Mutating an antibody Fv against large ribosomal subunit protein uL24

The starting design was an antibody Fv, with a heavy chain (HC) and a light chain (LC), that sat on uL24 mainly through its HC loops.

Target sequence: MAAKIRRDDEVIVLTGKDKGKRGKVKNVLSSGKVIVEGINLVKKHQKPVPALNQPGGIVEKEAAIQVSNVAIFNAATGKADRVGFRFEDGKKVRFFKSNSETIK

Starting design: VH: EVQLVESGGGLVQPGGSLKLSCAASGFTFSIRDMNWVRQAPGKGLEWVARIEAWVYGYDTYYADSVKDRFTISRDDSKNTAYLQMNNLKTEDTAVYYCARESLENDYALDYWGQGTLVTVSS VL: QTVVTQEPSLTVSPGGTVTLTCGSSTGAVTGENDPNWVQQKPGQAPRGLIGSTSDRLSGTPARFSGSLLGGKAALTLSGVQPEDEAEYYCLLLYSELLVFGGGTKLTVL

Folding the sequences together gives this model.
């Protein structure tokens, strides 16, 4: 299975409490989930970590969401898009299906 | 359980109109691209129309055989897709299926309804 | 006018192997046509089998495999079971339009 969504992609959330919000992918997890900046924020009770100078308390962190709940965002078209694959200079690259532009 | 239930079929005279509905349940309808596919009696499958999910802009696409006569639409608040059929012809006689697209595999029709029969005859 | 061509019928013995093909009048079939396969048993609604050339959809038995072969999309059944007797359609993407093949009637005997 070739990865359609990678770290640093701009994505748009398809459903749920964050539907329609956009964010950059921070992590792609092997579980088939992603962590997206500013998306699925939850409150965590964080214990102190004195070795790292981290006081405890309640913080907001992005929780993982299913990769199937996001779509890649194409800034050139201003809409969500679909990912295709092709070869350029002997390397497999991703491209936006709506305008055939390569996804960096 | 994923279900797609078509309704609204029936007998209609040539030149008439009919509106089909496809009620969806058991999955998140608003993120799925949806299709209508028909099958004339004793014949193969023919793709009719496609409507994209809201995030792609609800764009619609039609087979040449139905273009300008049929209109696909959806109401995500009711989990329902529709096919408005105008100026019906005898060659439109078929069982009409509603089909859902896979999330992982673009254009793959993973689940289908049971179909609704449309008969166009004098 | 685009035509998608499949064998009209094929016969295979239980436990045997058979390959169904799907050709395009416009040229070689590639991944850009997003080949997918649909099964329809007699008297039943269709179900999806394969998407994106080779990806098994939910509930598709492992004996079904999809590929590109000799400029065509191919569906291979290995270890065919009697319940695989059905009509099999391929579906190809052409820009924004979808076109079904004529279907292959698979007889298991």
């Amino acid at each position: 299975m070739a990865a359609k969504i990678r770290r640093d992609d701009e994505v748009i959330v398809l459903t749920g409490k964050d539907k329609g919000k956009r964010g950059k992918v921070k992590n792609v997890l092997s579980s088939g989930k992603v962590i997206v900046e500013g998306i699925n924020l939850v409150k965590k009770h964080q214990k102190p970590v004195p070795a790292l100078n981290q006081p405890g308390g309640i913080v907001e962190k992005e929780a993982a969401i299913q990769v199937s709940n996001v779509a890649i965002f194409n800034a050139a078209t201003g809409k969500a898009d679909r990912v295709g694959f092709r070869f350029e200079d002997g390397k497999k690259v991703r491209f936006f299906k709506s305008n055939s532009e390569t996804i960096k | 359980e994923v279900q797609l239930v078509e309704s609204g079929g029936g007998l209609v005279q040539p030149g008439g109109s009919l509106k089909l509905s496809c009620a969806a349940s058991g999955f998140t309808f608003s993120i799925r691209d949806m299709n209508w596919v028909r099958q004339a009696p004793g014949k193969g499958l023919e793709w009719v129309a496609r409507i994209e999910a809201w995030v792609y802009g609800y764009d619609t696409y039609y087979a040449d055989s139905v273009k300008d006569r049929f209109t696909i639409s959806r109401d995500d608040s009711k989990n329902t897709a529709y096919l408005q059929m105008n100026n019906l012809k005898t060659e439109d006689t078929a069982v009409y299926y509603c089909a859902r697209e896979s999330l992982e595999n673009d254009y793959a029709l993973d689940y289908w309804g049971q179909g609704t029969l449309v008969t166009v005859s004098s | 006018q685009t035509v998608v061509t499949q064998e009209p019928s094929l016969t295979v013995s239980p436990g045997g192997t058979v390959t169904l093909t799907c050709g395009s009048s416009t040229g070689a079939v590639t991944g850009e046509n997003d080949p997918n396969w649909v099964q329809q048993k007699p008297g039943q609604a269709p179900r999806g089998l394969i998407g994106s050339t080779s990806d098994r959809l939910s509930g598709t038995p492992a004996r079904f495999s999809g590929s590109l072969l000799g400029g065509k999309a191919a569906l291979t059944l290995s270890g065919v079971q009697p319940e695989d007797e059905a009509e099999y359609y391929c579906l190809l993407l052409y820009s924004e339009l979808l076109v079904f093949g004529g279907g292959t009637k698979l007889t298991v005997l």

Numbering runs sequentially along each chain, with no antibody scheme, and residues without an HC or LC label are the target's. All structures and binding effects here came from computational prediction, and none was measured in a laboratory.

HC Ile31, HC Trp54 and HC Val55 gathered around Leu14, while HC Tyr56 lay along Ala80, Asp81 and Arg82. Salt bridges joined HC Asp33 and HC Glu52 to Arg82, HC Asp59 to Lys79, HC Asp106 to Lys4 and Lys97, and LC Asp34 to Lys97.

1. The first step changed HC Asp33, salt-bridged to Arg82, to Ser. Under this mutation, predicted binding was better, and it was kept. The serine hydrogen-bonded to Arg82, which also gained a salt bridge from HC Glu101 and packing from HC Tyr107, while HC Val55 made a backbone hydrogen bond with Ala80. A small polar residue may have let the arginine settle among other partners.

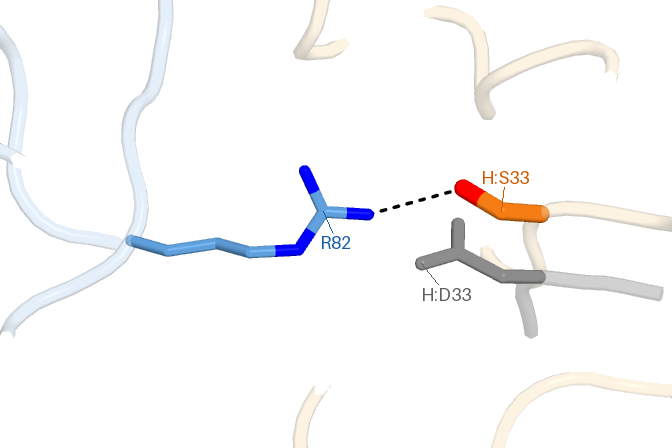
HC Asp33 to Ser beside Arg82, with the old side chain gray, the new one orange and the target's residues blue. In every panel, a dashed line is a polar contact in that particular model; only those that persist from model to model count as bonds in the text.

2. HC Glu52 to Asp came with HC Gly57 to Asp. The glutamate had paired with Arg82, and the glycine had grazed Lys79. Carrying both, the binder improved in predicted binding and became the best design so far. HC Asp52 kept the bridge, and HC Asp57 still only grazed Lys79. Hydrogen bonds formed from HC Tyr56 to Asp81 and HC Leu103 to Lys4, though HC Val55 let go of Ala80. The shorter acid may have fitted better, but neither mutation was tested alone.

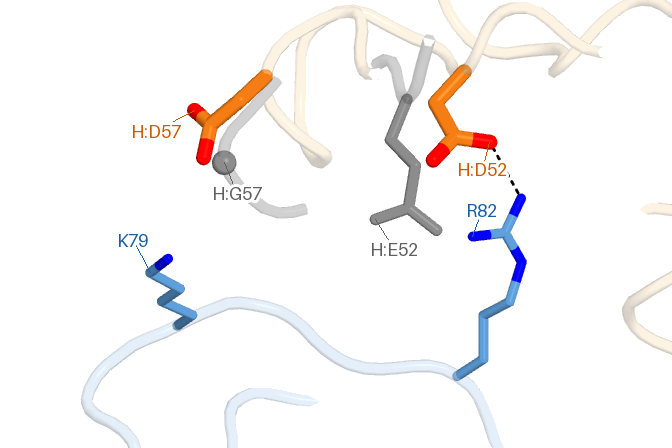
HC Glu52 to Asp and HC Gly57 to Asp, with Lys79 and Arg82.

3. HC Ile31, which rested against Leu14, was changed to Leu. This left a far weaker predicted binder, so the isoleucine stayed. Leucine still reached Leu14, but HC Val55 lost Ile12 and HC Tyr56 lost its bond to Asp81. Since the two side chains are isomers, shape probably mattered, perhaps the branch next to the backbone that leucine lacks.

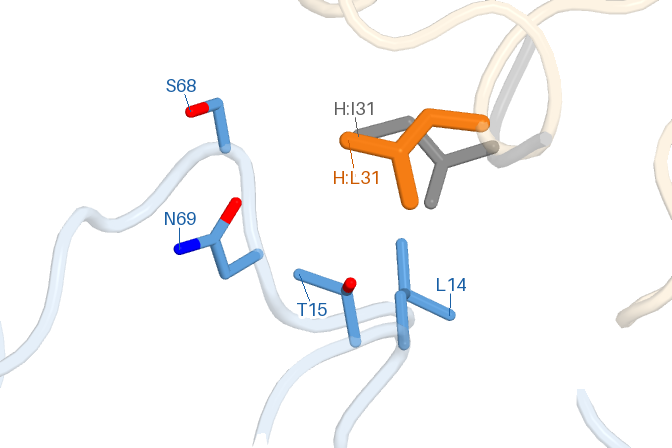
HC Ile31 to Leu, with Leu14, Thr15, Ser68 and Asn69.

4. HC Glu101 to Ala was paired with LC Glu32 to Asp. The former had bridged to Arg82; the latter had bridged to Arg86, leaned on Phe95 and hydrogen-bonded to Lys97 and Ser100. The variant was dropped, with far worse modelled binding. The alanine made no lasting contact, and the aspartate merely brushed Phe95. Removing one acid and shortening the other could each have contributed.

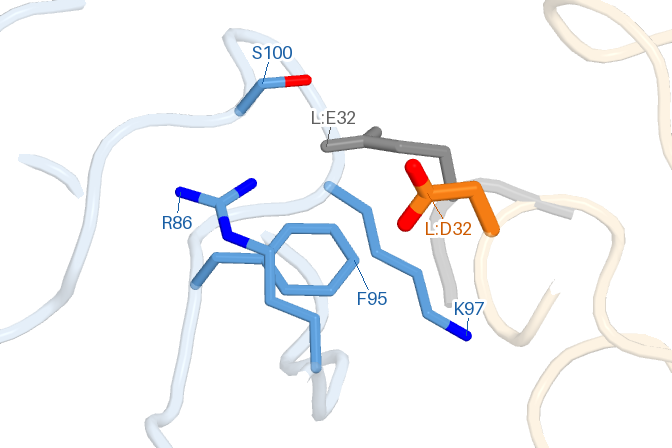
LC Glu32 to Asp, with Arg86, Phe95, Lys97 and Ser100.

5. This step combined HC Ile31 to Thr, at the Leu14 contact, with HC Asp110 to Ala, which had no steady target partner. The substitutions enhanced predicted affinity and were carried forward. Threonine touched both Leu14 and Thr15, and neighbouring HC Arg32 bonded to the Ser68 backbone, although it also neared the like-charged Lys4. Threonine retains isoleucine's beta branch, which may have helped. HC Ala110 made no steady contact, but an indirect contribution remained possible.

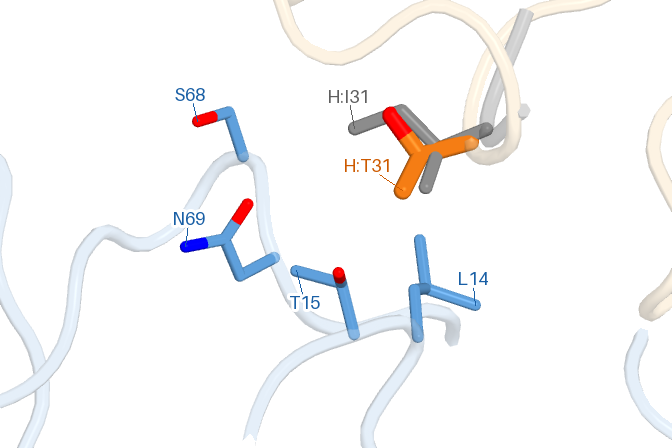
HC Ile31 to Thr, with Leu14, Thr15, Ser68 and Asn69.

6. HC Tyr56 to Lys came with HC Asn105 to Tyr. The old tyrosine had covered Ala80 through Arg82 and bonded to the Asp81 backbone; the asparagine had skimmed Phe85. This variant's computed binding was far weaker than that of the best design so far. HC Tyr105 settled against Phe85, but HC Lys56 scarcely reached Ala80. Trading a ring for a positive charge near Arg82 was the likelier cost.

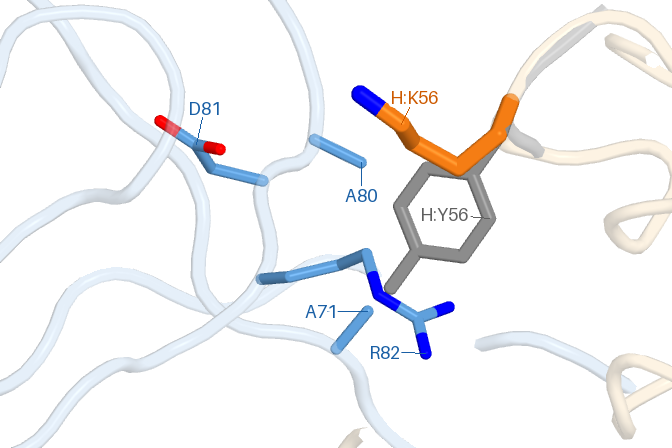
HC Tyr56 to Lys, with Ala71, Ala80, Asp81 and Arg82.

7. HC Glu101, a salt-bridge partner of Arg82, was changed to Trp. Under this mutation, predicted binding was far worse. The indole lay against Arg82, but the pose shifted and hydrogen bonds to Asp81 and Lys4 disappeared. Together with step 4, this suggested that the position needed its charge.

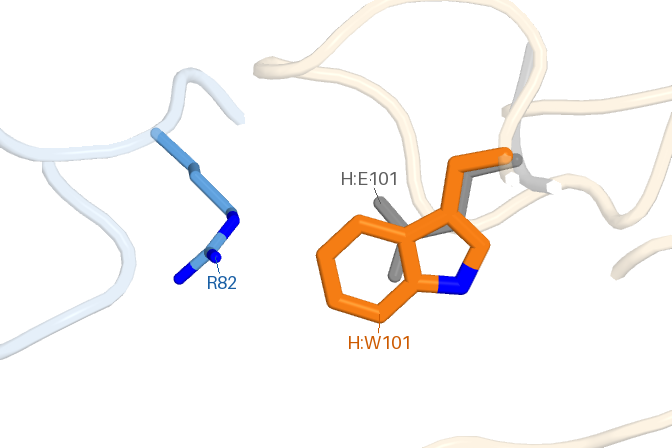
HC Glu101 to Trp, with Arg82.

8. HC Leu103 to His accompanied LC Gly31 to Met. The leucine had touched Ser68 and bonded through its backbone to Lys4; the glycine had faint contacts around Phe85 and Arg86. Carrying both, the binder was about unchanged in predicted binding, and neither was kept. Histidine preserved the leucine's contacts, and methionine lay against Phe85, Arg86, Phe87 and Lys92. Losses elsewhere, including HC Tyr107's hydrogen bond to Arg82, may have offset the added packing.

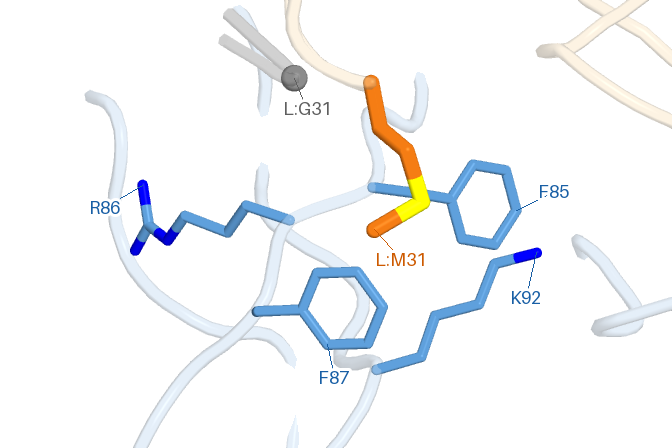
LC Gly31 to Met, with Phe85, Arg86, Phe87 and Lys92.

9. HC Leu103 to Met, at the Lys4 and Ser68 contact, came with HC Tyr107 to Gly. The tyrosine had hydrogen-bonded to Arg82 and rested against it and Lys97. The pair left a roughly equal predicted binder and was not adopted. Methionine behaved like leucine, while glycine hardly touched the target. HC Asp106 gained contacts with Lys4 and Lys97, possibly compensating for the missing ring.

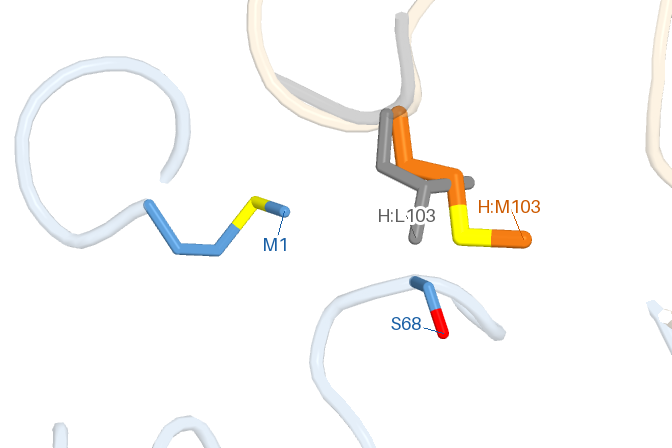
HC Leu103 to Met, with Met1 and Ser68.

10. HC Ser33 to Ala was combined with HC Tyr56 to Gln. The serine had bonded to Arg82, and the tyrosine had covered Ala80 through Arg82. This variant was dropped, being predicted to bind far worse. The Fv took a different pose, with no steady contact from the alanine and the glutamine just brushing Ser68. Losing both holds around Arg82 probably unseated it.

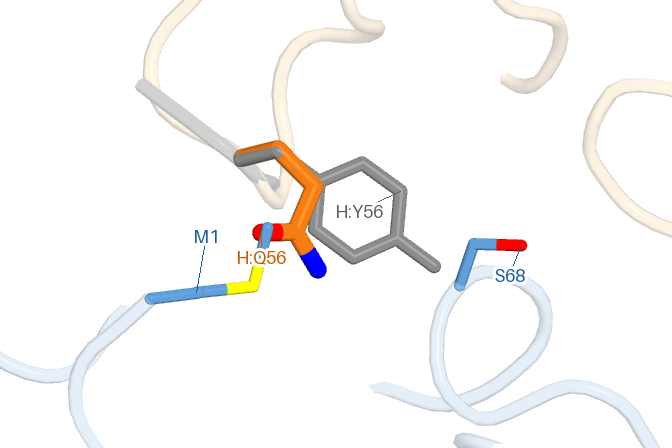
HC Tyr56 to Gln, with Met1 and Ser68 and the old binder overlaid on the new pose.

11. HC Thr31 to Arg came with HC Glu104 to Leu. The threonine had touched Leu14 and Thr15, and the glutamate Met1. The substitutions sharply reduced predicted affinity. Arginine kept Leu14 and bonded to Ser68 and Asn69, but leucine only grazed Lys4 and Val67, and HC Leu103 lost its bond to Lys4. Either the long arginine or the altered HC loop around the leucine could have disturbed the fit.

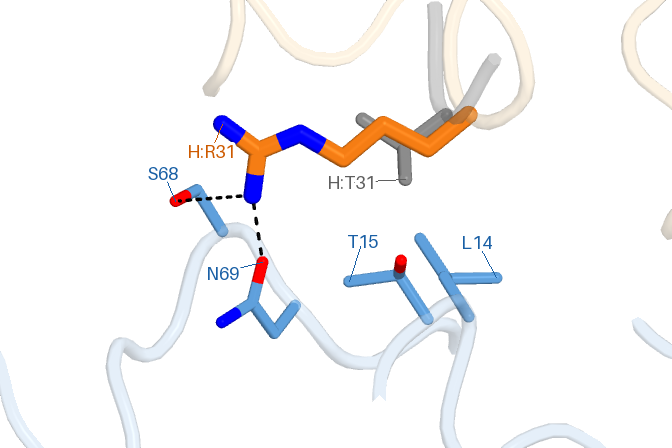
HC Thr31 to Arg, with Leu14, Thr15, Ser68 and Asn69.

12. HC Asp52, which bridged to Arg82, was changed to Asn. Modelled binding was far weaker than that of the best design so far. The asparagine found no stable partner, and LC Asp55 lost Met1. Because the amide nearly matches the acid in size, charge was the likely difference.

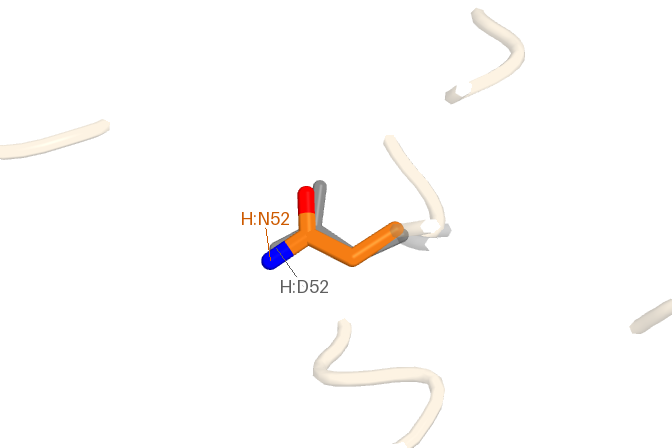
HC Asp52 to Asn, with the old binder overlaid on the new pose.

13. HC Leu103, in contact with Lys4 and Ser68, was changed to Ile. Under this mutation, predicted binding was essentially unaffected, and leucine stayed. Both contacts survived, and HC Glu104 added a bond to the Lys4 backbone. The position probably tolerated His, Met and Ile because its hydrogen bond came from the main chain.

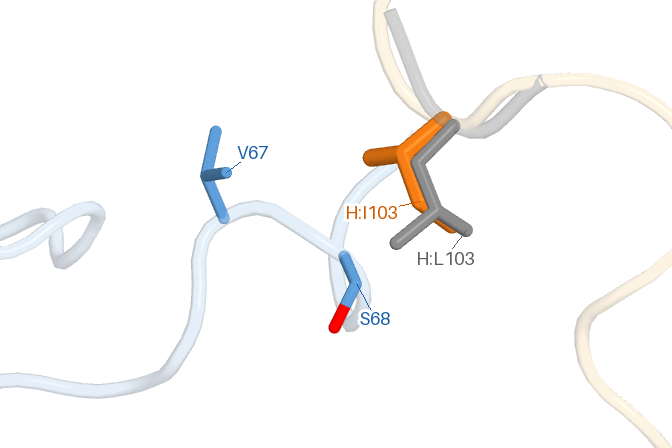
HC Leu103 to Ile, with Val67 and Ser68.

14. HC Asp106 was changed to Pro. It had bridged to Lys4, rested on Arg82 and bonded to the Val83 backbone. Carrying proline, the binder was severely impaired in predicted binding. It could not be placed reliably, so no new contacts could be read. Proline removes the charge and restricts the backbone, and either might have mattered.

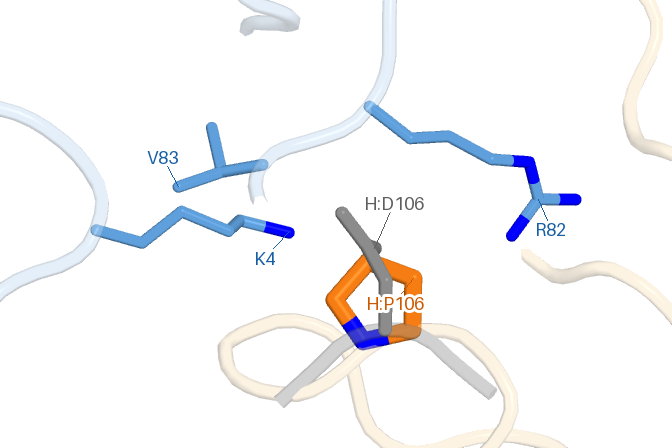
HC Asp106 to Pro, overlaid on the earlier pose, with Lys4, Arg82 and Val83.

15. HC Val55 to Ile accompanied HC Tyr56 to Pro. The valine had nestled among Ile12, Leu14 and Ala80, beside the tyrosine on Ala80 through Arg82. The pair left a far weaker predicted binder. No dependable pose emerged to explain this, though losing the aromatic ring and constraining the loop seemed the larger disturbance.

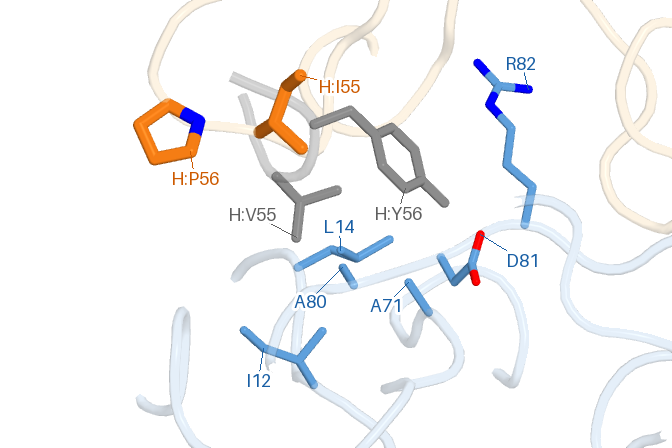
HC Val55 to Ile and HC Tyr56 to Pro, overlaid on the earlier pose, with Ile12, Leu14 and Ala80 through Arg82.

16. HC Asp106 to Asn came with HC Tyr107 to Ile. The aspartate had engaged Lys4, Arg82 and Val83, and the tyrosine Arg82 and Lys97. The variant was dropped for worse predicted binding. Asparagine retained only the packing against Arg82, and isoleucine just reached Lys97. Since the tyrosine had been dispensable in step 9, the lost acid was the likelier cause.

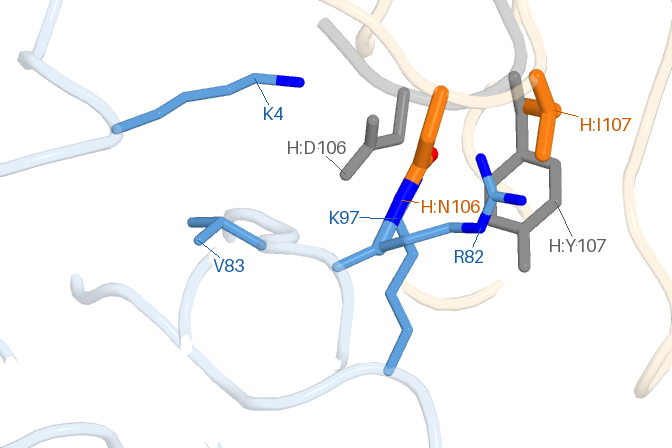
HC Asp106 to Asn and HC Tyr107 to Ile, with Lys4, Arg82, Val83 and Lys97.

The best design overall came from step 5 and was predicted to bind far better than the start. Its mutations, all in the HC, were Ile31 to Thr, Asp33 to Ser, Glu52 to Asp, Gly57 to Asp and Asp110 to Ala.

Final design: VH: EVQLVESGGGLVQPGGSLKLSCAASGFTFSTRSMNWVRQAPGKGLEWVARIDAWVYDYDTYYADSVKDRFTISRDDSKNTAYLQMNNLKTEDTAVYYCARESLENDYALAYWGQGTLVTVSS VL: QTVVTQEPSLTVSPGGTVTLTCGSSTGAVTGENDPNWVQQKPGQAPRGLIGSTSDRLSGTPARFSGSLLGGKAALTLSGVQPEDEAEYYCLLLYSELLVFGGGTKLTVL

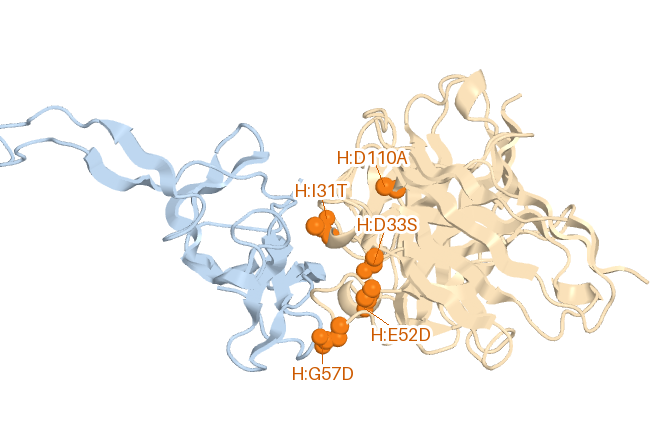
The final complex, with the target pale blue, the binder pale orange and side chains that differ from the start as orange spheres.

For this target, the predictions favored surrounding Arg82 with acids at HC 52 and HC 101, a small hydroxyl at HC 33 and tyrosine at HC 56. They also favored aspartate at HC 106 for Lys4 and a beta-branched residue at HC 31, beside HC Trp54 and HC Val55 on the Leu14 patch. Glutamate at LC 32, reaching Arg86, looked useful too, though it and HC Tyr56 were only changed in paired mutations. HC 103 was tolerant, and extra packing near Phe85 brought no net gain in the pairs tried. The changes to avoid were neutralizing those acids, replacing the HC 56 ring and putting proline at these loop contacts.